# Fitting a minibinder to an IrrE-like domain

A surface that mixes exposed strand edges, hydrophobic side chains and charged groups poses a chemical problem: a binder must cover the greasy parts while replacing the water that satisfied the polar ones. Here that surface belonged to an IrrE N-terminal-like domain-containing protein, possibly a single domain of it. All structures and outcomes below were computed, and none was measured in an experiment.

Target sequence: MQKIIEKADEIRKKYGLDDLCFVAEKLGAKVVEYPLGKIIKEAYFKDLGVIVIDPGLHPYKKRHLIAHGLAHHLFHRNKKVNYFLDQGRCFFKNLDVIKQEREAEVFAAYFLIPKDKLNAILSEEWVKESLDPIPELAEEFQVSEHFMKKRLEFEKMLE

Starting binder, 84 residues: VDFYLRVETDDEDDLELILRLAELFEEISEELREDEDDDDDGGYSDDELVLAFLDLVREVQDLSPEEAERAMRRFRRRIRRRRR

Structure prediction before any mutation:
Amino acid sequence: MQKIIEKADEIRKKYGLDDLCFVAEKLGAKVVEYPLGKIIKEAYFKDLGVIVIDPGLHPYKKRHLIAHGLAHHLFHRNKKVNYFLDQGRCFFKNLDVIKQEREAEVFAAYFLIPKDKLNAILSEEWVKESLDPIPELAEEFQVSEHFMKKRLEFEKMLE
Amino acid sequence: VDFYLRVETDDEDDLELILRLAELFEEISEELREDEDDDDDGGYSDDELVLAFLDLVREVQDLSPEEAERAMRRFRRRIRRRRR
């Protein structure tokens, strides 16, 4: 996982987070918004390098999924896995799929929420005084509350 | 065309539908790779195939199981016919 985090830091430092579609293009991927219905939220087509996002998603969810698609573009382009379920249920045929989705989640978490910025904001008085700072932290980093929780969990588990 | 789909549902019927769609697209993509070794310039480009597939994916989510099957069969016939 350390190499995944280092790559996330490298890309973020080089291109920033202001325009994730621009970042994708610099990495040889293209983000396209196209209606996917109610069940599918994102598709990534490896041969084309195209990340497809459902246009009806909340902007913070779109940020998460673009970063997630970029991870597959960067690390899993030559893998044989064709589909994934986000519910923690295993409908995939092998353990490689679970590992690949874990890597993509770690990449997205550290790409969108850098360790140094997270530590700085966690030191602030309003965070220390809050019984549940997750909503405000999620807003600060422009991610969903679920994503914010995952980022904090990774910090505990990967140290 | 190799691909990933991110699916967010607890419904077993939804999961079954998506698995069938994924299997269909995998089969068609493999068929097109085999024909790519021949001198064939009349078929779908990868971009066109992906767009057609995404339209199918959206369409079948609002259909009954029987209607979804018919849509998938029509899609398969459309891809095969354009190759000719």
């Amino acid at each position: 996982m350390q190499k995944i985090i280092e790559k996330a830091d490298e890309i973020r430092k080089k291109y920033g987070l202001d325009d994730l579609c621009f970042v994708a293009e610099k990495l040889g991927a293209k983000v396209v918004e196209y209606p996917l219905g109610k069940i599918i939220k994102e598709a990534y087509f490896k041969d084309l390098g195209v990340i497809v996002i459902d246009p009806g998603l909340h902007p913070y969810k779109k940020r998460h999924l673009i970063a997630h698609g970029l991870a597959h573009h960067l690390f899993h382009r030559n893998k044989k896995v064709n589909y994934f379920l986000d519910q923690g249920r295993c409908f995939f045929k092998n353990l490689d799929v679970i590992k690949q989705e874990r890597e993509a989640e770690v990449f997205a978490a550290y790409f969108l929420i850098p360790k140094d910025k997270l530590n700085a904001i966690l030191s602030e008085e309003w965070v220390k005084e809050s019984l549940d700072p997750i909503p405000e932290l999620a807003e600060e980093f422009q991610v969903s509350e679920h994503f914010m929780k995952k980022r904090l969990e990774f910090e505990k588990m990967l140290e | 065309v190799d691909f990933y789909l991110r699916v967010e549902t607890d419904d077993e019927d939804d999961l079954e539908l998506i698995l069938r769609l994924a299997e269909l697209f995998e089969e068609i993509s493999e068929e097109l790779r085999e024909d790519e070794d021949d001198d064939d310039d009349g078929g779908y480009s990868d971009d066109e195939l992906v767009l057609a597939f995404l339209d199918l994916v959206r369409e079948v989510q609002d259909l009954s199981p029987e209607e979804a099957e018919r849509a998938m069969r029509r899609f398969r016939r459309r891809i095969r016919r354009r190759r000719r």

The binder laid a short strand between strands of the target, with two helices alongside. Each variant was compared with the template, the best design up to that point. Swapped residues always belong to the binder, and the partners they contact belong to the target.

## 1. Positions 3 and 10

Relative to the template, leucine in place of Phe3 with glutamate in place of Asp10 seemed to strongly disfavor complex formation in the model. Phe3, on the binder's strand, had rested against the target's Phe45 and Asn82; leucine reached only Phe45. Loop position 10 was peripheral with either acid, so the missing ring was the likelier cause.

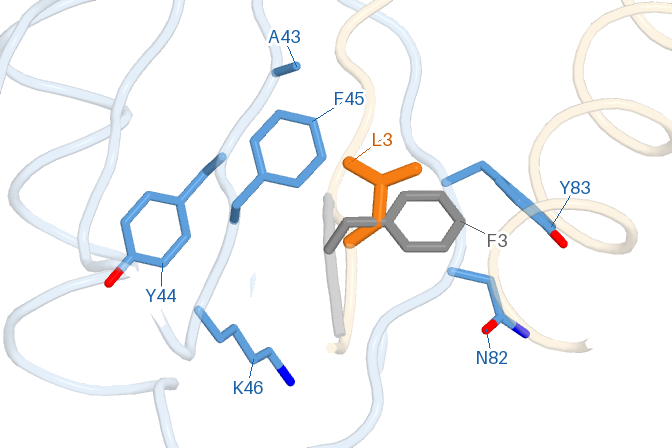
Leucine in place of Phe3 near target Phe45, Asn82 and Tyr83, with the old side chain gray, the new one orange and target residues blue. Dashes in these pictures mark polar contacts in a single prediction; the text goes by what most predictions agree on, which may be fewer bonds.

## 2. Positions 14 and 61

Glutamate was tried in place of both Asp14 and Gln61; binding rose, per model, and this variant became the template. Glu14, in the first helix, kept its contact with target Ile39. Glu61, in the second, still hydrogen-bonded to the backbone of target Lys38 and Ile39, losing the bond to Leu36 but now lying against Lys38. An acid beside lysine may have helped, though neither swap was tested alone.

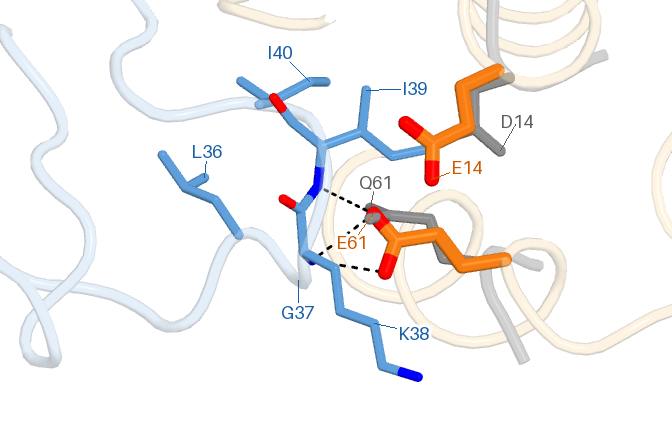
Glutamate in place of Gln61 and Asp14, beside target Leu36 through Ile40.

## 3. Positions 3, 7 and 22

Asparagine in place of Phe3, with methionine in place of both Val7 and Ala22, greatly weakened predicted binding. The model could no longer place the binder reliably, leaving no new contacts to interpret. In the template, Phe3 and Ala22 had both met target Tyr83, while Val7 lay against Leu85. Losing the ring or crowding these sites could each have contributed.

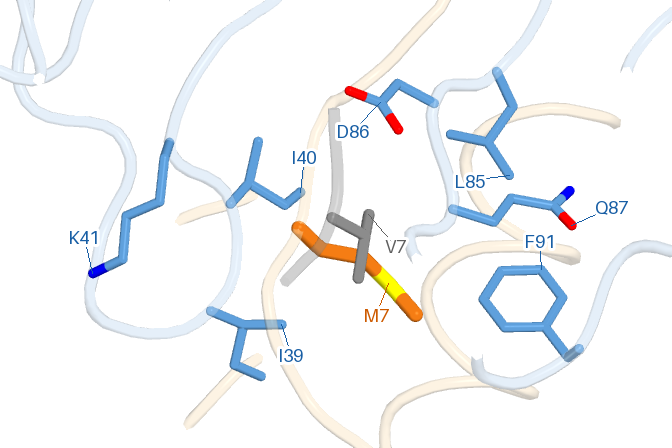
Methionine in place of Val7, with target Ile39, Ile40, Leu85 and Asp86.

## 4. Positions 15 and 34

Arginine in place of both Leu15 and Glu34 seemed to leave modelled complex formation unaffected, and the template was kept. Arg15 preserved leucine's contacts with target Leu85 and Phe91, despite bringing a positive charge near Arg89. Its hydrocarbon stem probably stood in for leucine. Position 34 had no lasting partner either way.

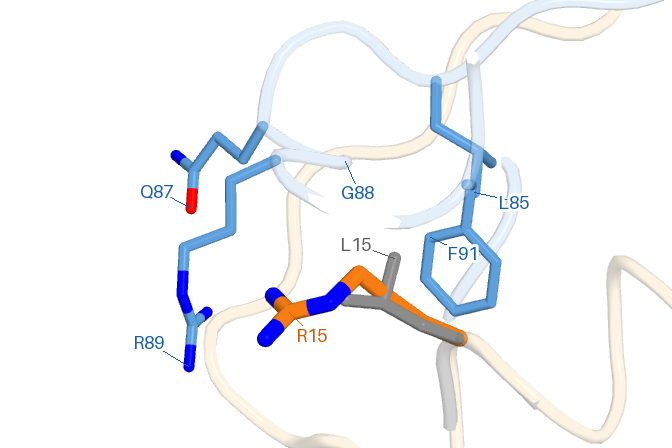
Arginine in place of Leu15, near target Leu85, Arg89 and Phe91.

## 5. Positions 7, 9 and 51

With tryptophan in place of Val7, tyrosine in place of Thr9 and methionine in place of Leu51, binding dropped steeply, per model. Trp7 reached beyond target Leu85 to Ile39, Ile40, Tyr83 and Phe91. Tyr9 hydrogen-bonded to Gln87, and Met51 stayed on Tyr34. However, the binder's Phe3 lost Tyr83 and its Ile18 lost Ile40, suggesting that the added bulk displaced existing packing.

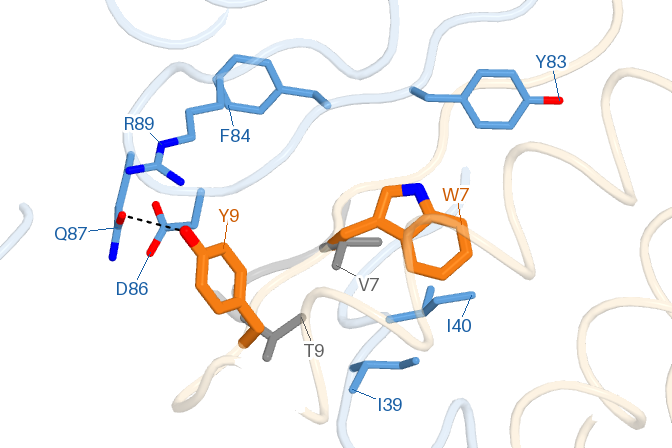
Tryptophan in place of Val7 and tyrosine in place of Thr9, with target Ile39, Ile40, Tyr83 and Gln87.

## 6. Positions 12 and 61

Methionine in place of Glu12 with alanine in place of Glu61 weakened predicted binding. Position 12 only grazed the target before and after. Alanine, with no polar side chain, gave up the hydrogen bonds to the backbone of target Lys38 and Ile39 and merely brushed Gly37. Leaving that loop without a partner was the more plausible cost.

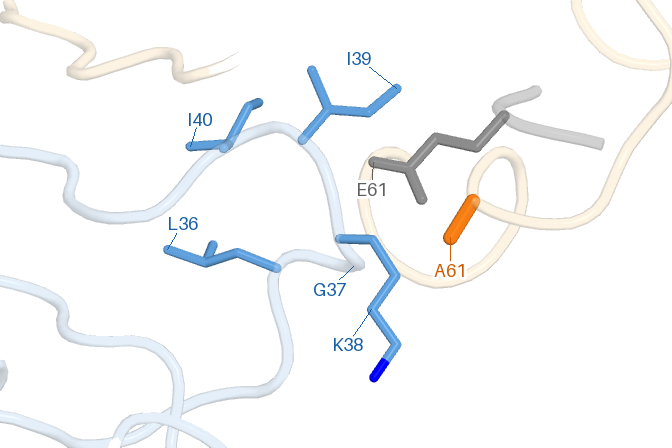
Alanine in place of Glu61, beside target Gly37, Lys38 and Ile39.

## 7. Positions 19, 29 and 46

Glutamine in place of Leu19, with leucine in place of both Ser29 and Asp46, seemed to favor complex formation in the model, and all three swaps entered the template. Asp46, in the second helix, had held a negative charge near target Asp47. Leucine removed that repulsion and packed against Asp47 and Leu48, a reasonable but unisolated explanation. Gln19 gave up leucine's contact with Tyr83, and position 29 stayed off the interface.

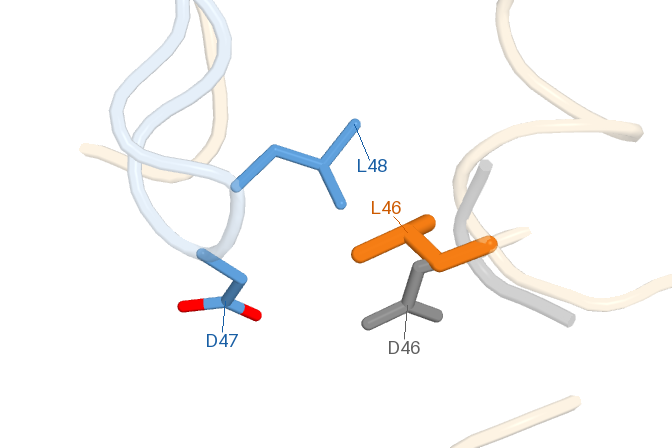
Leucine in place of Asp46, next to target Asp47 and Leu48.

## 8. Positions 6 and 7

Lysine was tried in place of Arg6, with isoleucine in place of Val7; binding held steady, per model, and neither was kept. Lysine retained salt bridges to target Asp86 and Glu105 but lost arginine's links to Glu101 and His68. A positive charge may have been the main requirement in this acidic patch. Ile7, branched like valine, still met Ile39 and Ile40 and added a backbone bond to Asp86.

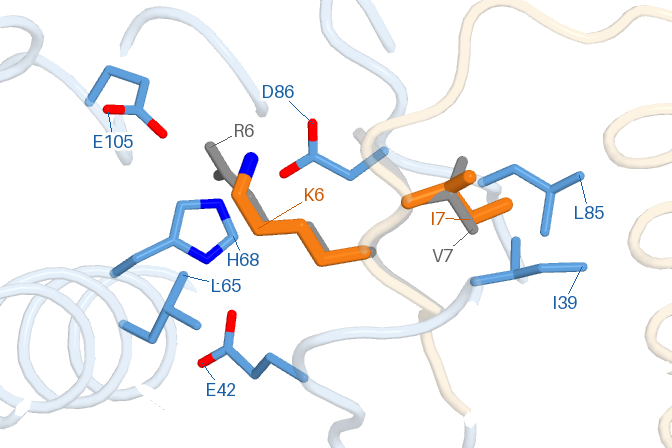
Lysine in place of Arg6 and isoleucine in place of Val7, with target Ile39, His68, Asp86 and Glu105.

## 9. Positions 5, 50 and 61

Tryptophan in place of Leu5, tyrosine in place of Val50 and leucine in place of Glu61 sharply weakened predicted binding. Both rings found extra partners: Trp5 reached target Tyr83, and Tyr50 hydrogen-bonded to Asp47. Leu61 touched Ile39 but could not hydrogen-bond to the loop, and the binder's Tyr4 lost Glu42. The new contacts apparently did not repay the lost polar ones, though crowding was also possible.

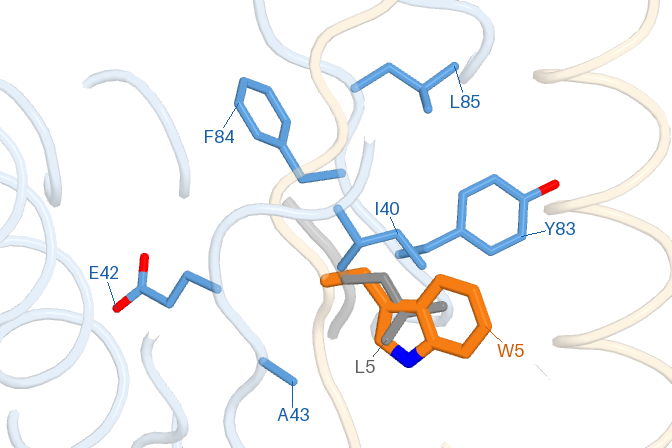
Tryptophan in place of Leu5, with target Ile40, Tyr83 and Phe84.

## 10. Positions 10 and 15

Alanine in place of Asp10 with phenylalanine in place of Leu15 seemed to leave predicted complex formation unaffected, so the template stood. Position 10 skimmed target Arg89 instead of Gln87, and Phe15, like the leucine in this template, only brushed Leu85. Both sites probably lay too near the rim to matter much.

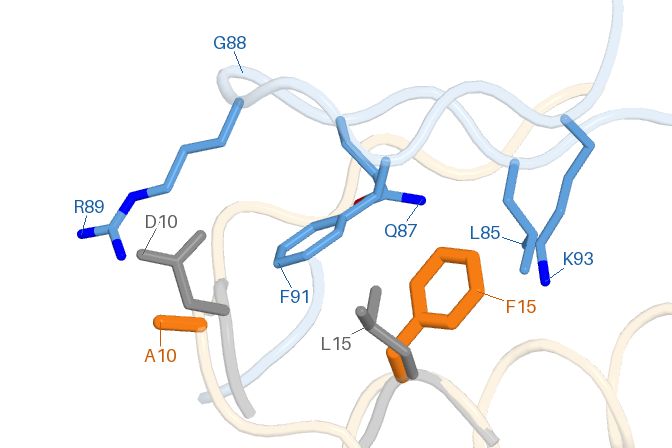
Phenylalanine in place of Leu15 and alanine in place of Asp10, near target Leu85, Arg89 and Phe91.

## 11. Positions 9, 19 and 55

With serine in place of Thr9, valine in place of Gln19 and isoleucine in place of Asp55, binding held steady, per model, and the swaps were set aside. Positions 9 and 19 had little contact to lose. Ile55 gave up aspartate's hydrogen bond to target Tyr34, which suggested that this bond contributed little.

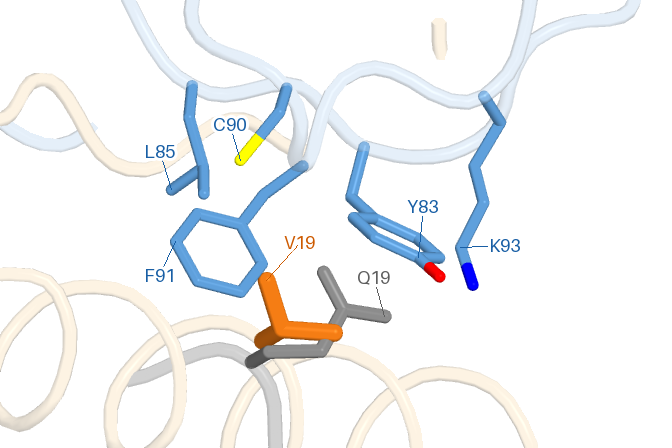
Valine in place of Gln19, with target Tyr83, Leu85 and Phe91.

## 12. Positions 3 and 4

Histidine in place of Phe3 with phenylalanine in place of Tyr4 greatly weakened predicted binding. The smaller, more polar His3 kept target Phe45 but lost Tyr83. Phe4 remained against Tyr44 and His72 but, lacking a hydroxyl, lost the hydrogen bonds to Glu42 and His68. Either loss could have explained the result.

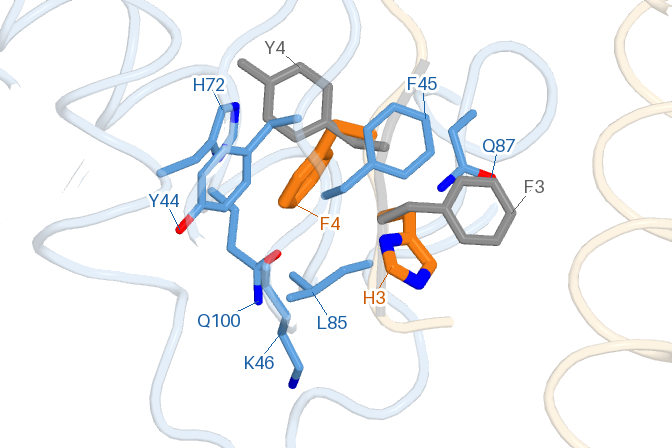
Phenylalanine in place of Tyr4 and histidine in place of Phe3, with target Tyr44, Phe45 and His72.

## 13. Positions 10 and 61

Tyrosine in place of Asp10 with glutamine in place of Glu61 seemed to leave modelled complex formation unaffected, and the template stayed. Tyr10 found no stable partner. Gln61 kept the hydrogen bonds to the backbone of target Lys38 and Ile39 and regained the one to Leu36. Hydrogen bonding therefore appeared more important here than charge, which cast doubt on a simple electrostatic reading of variant 2.

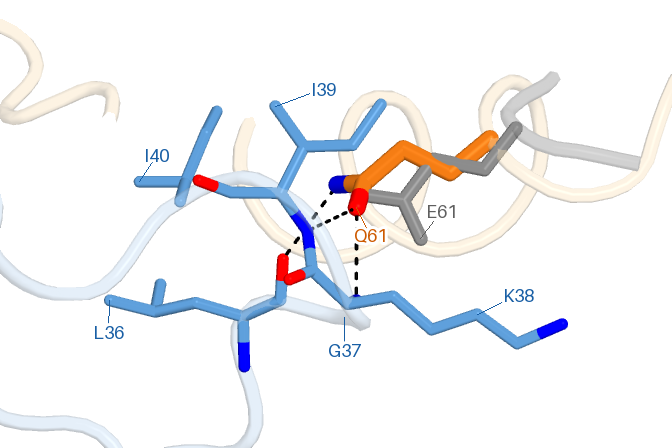
Glutamine in place of Glu61, beside target Leu36 through Ile40.

## 14. Positions 3, 61 and 62

Leucine was tried in place of Phe3, with glutamine in place of Glu61 and serine in place of Asp62; binding dropped sharply, per model. Leu3 held target Phe45 but lost Tyr83, while Ser62 gave up a salt bridge to Lys38. Gln61 bonded to the loop as it had when tolerated in variant 13. The resemblance to variant 1 pointed toward position 3, without clearing Ser62.

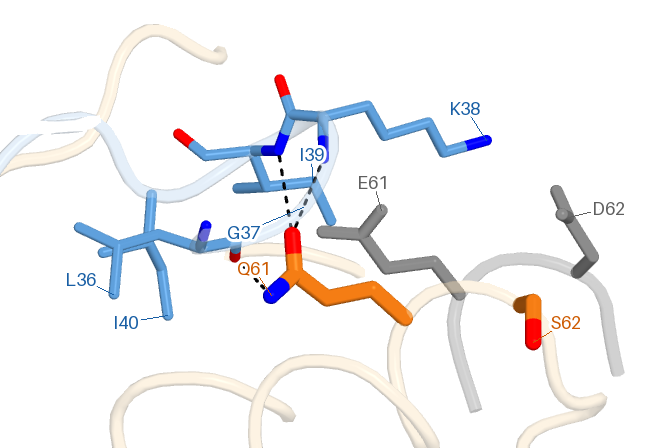
Glutamine in place of Glu61 and serine in place of Asp62, beside target Gly37, Lys38 and Ile39.

## 15. Positions 3 and 58

Valine in place of Phe3 with histidine in place of Arg58 greatly weakened predicted binding. Valine touched target Phe45 but fell short of Tyr83, and the binder's Tyr4 lost its hydrogen bonds to Glu42 and His68. His58 traded arginine's packing along Pro35, Leu36 and Gly37 for a hydrogen bond to the Gly37 backbone. Once again, removing the phenyl ring accompanied a large loss.

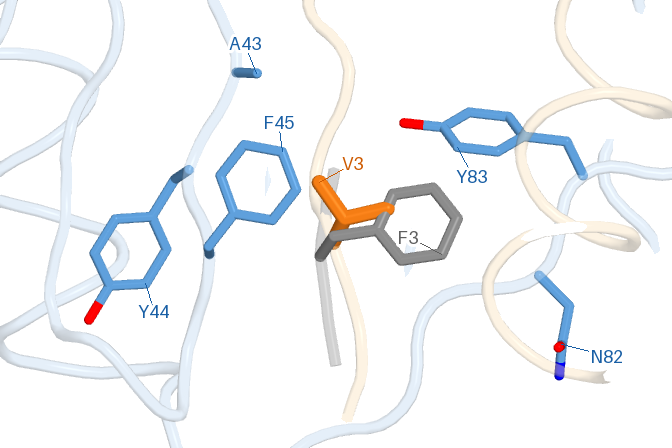
Valine in place of Phe3, with target Phe45, Asn82 and Tyr83.

## 16. Positions 54 and 58

Lysine in place of Leu54 with histidine in place of Arg58 seemed to strongly disfavor complex formation in the model. No dependable bound arrangement emerged. Leu54, on the second helix, had nestled among target Tyr34, Leu36 and Phe45. A charge in that hydrophobic patch would have to shed water without a compensating partner, making lysine the chief suspect.

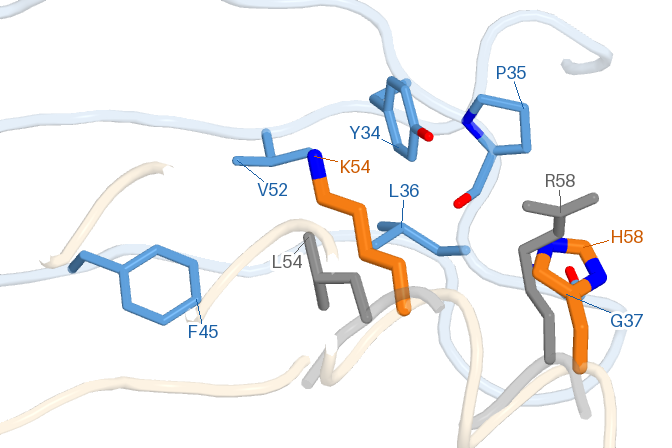
Histidine in place of Arg58 and lysine in place of Leu54, with target Tyr34, Pro35, Leu36 and Phe45.

## 17. Positions 18 and 58

With alanine in place of Ile18 and histidine in place of Arg58, binding rose, per model, and both swaps entered the template. Ala18 kept target Leu85 but released Ile39 and Ile40, and His58 stayed against Pro35 and Leu36. The binder's Val1 and Asp2 gained backbone hydrogen bonds to target His76 and Asn82, respectively, perhaps because smaller side chains let the strand settle. Histidine's acceptance here suggested that Val3 and Lys54 had driven the preceding losses.

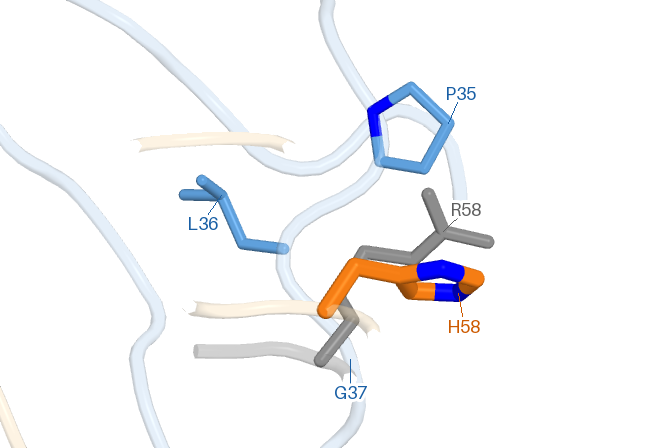
Histidine in place of Arg58, beside target Pro35, Leu36 and Gly37.

## The resulting design

Variant 17 was the best overall, with a confidently modelled interface and far better predicted binding than the start. It carried Glu14, Ala18, Gln19, Leu29, Leu46, His58 and Glu61.

Final sequence: VDFYLRVETDDEDELELAQRLAELFEEILEELREDEDDDDDGGYSLDELVLAFLDLVHEVEDLSPEEAERAMRRFRRRIRRRRR

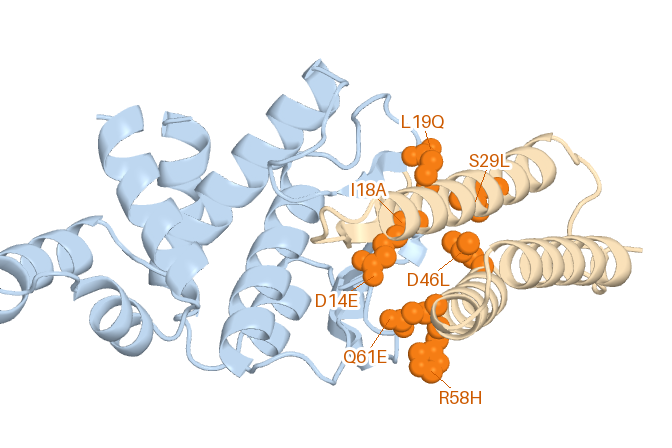
The whole final complex, with the target pale blue, the binder pale orange and side chains that differ from the start as orange spheres.

## What this target wants from a binder

The predictions favored a binder strand paired through its backbone with the target on both sides. They most consistently favored phenylalanine at position 3, spanning target Phe45 and Tyr83. Every variant replacing it fared far worse, although each carried other swaps. The strand also appeared best served by tyrosine at 4 for target Glu42 and His68, a positive charge at 6 for Asp86 and Glu105, and modest aliphatic side chains at 5 and 7.

On the helices, the predictions favored leucine at 54 against target Tyr34 and Phe45, and glutamate or glutamine at 61 to bond with the backbone of Lys38 and Ile39. Leucine at 46 and alanine at 18 each arrived in an improved combination, while positions 10 and 15 seemed permissive.

The choices to avoid, by the same predictions, were a smaller or polar residue at 3, tryptophan at 5 or 7, a charge at 54, a nonpolar residue at 61, and probably an acid facing target Asp47.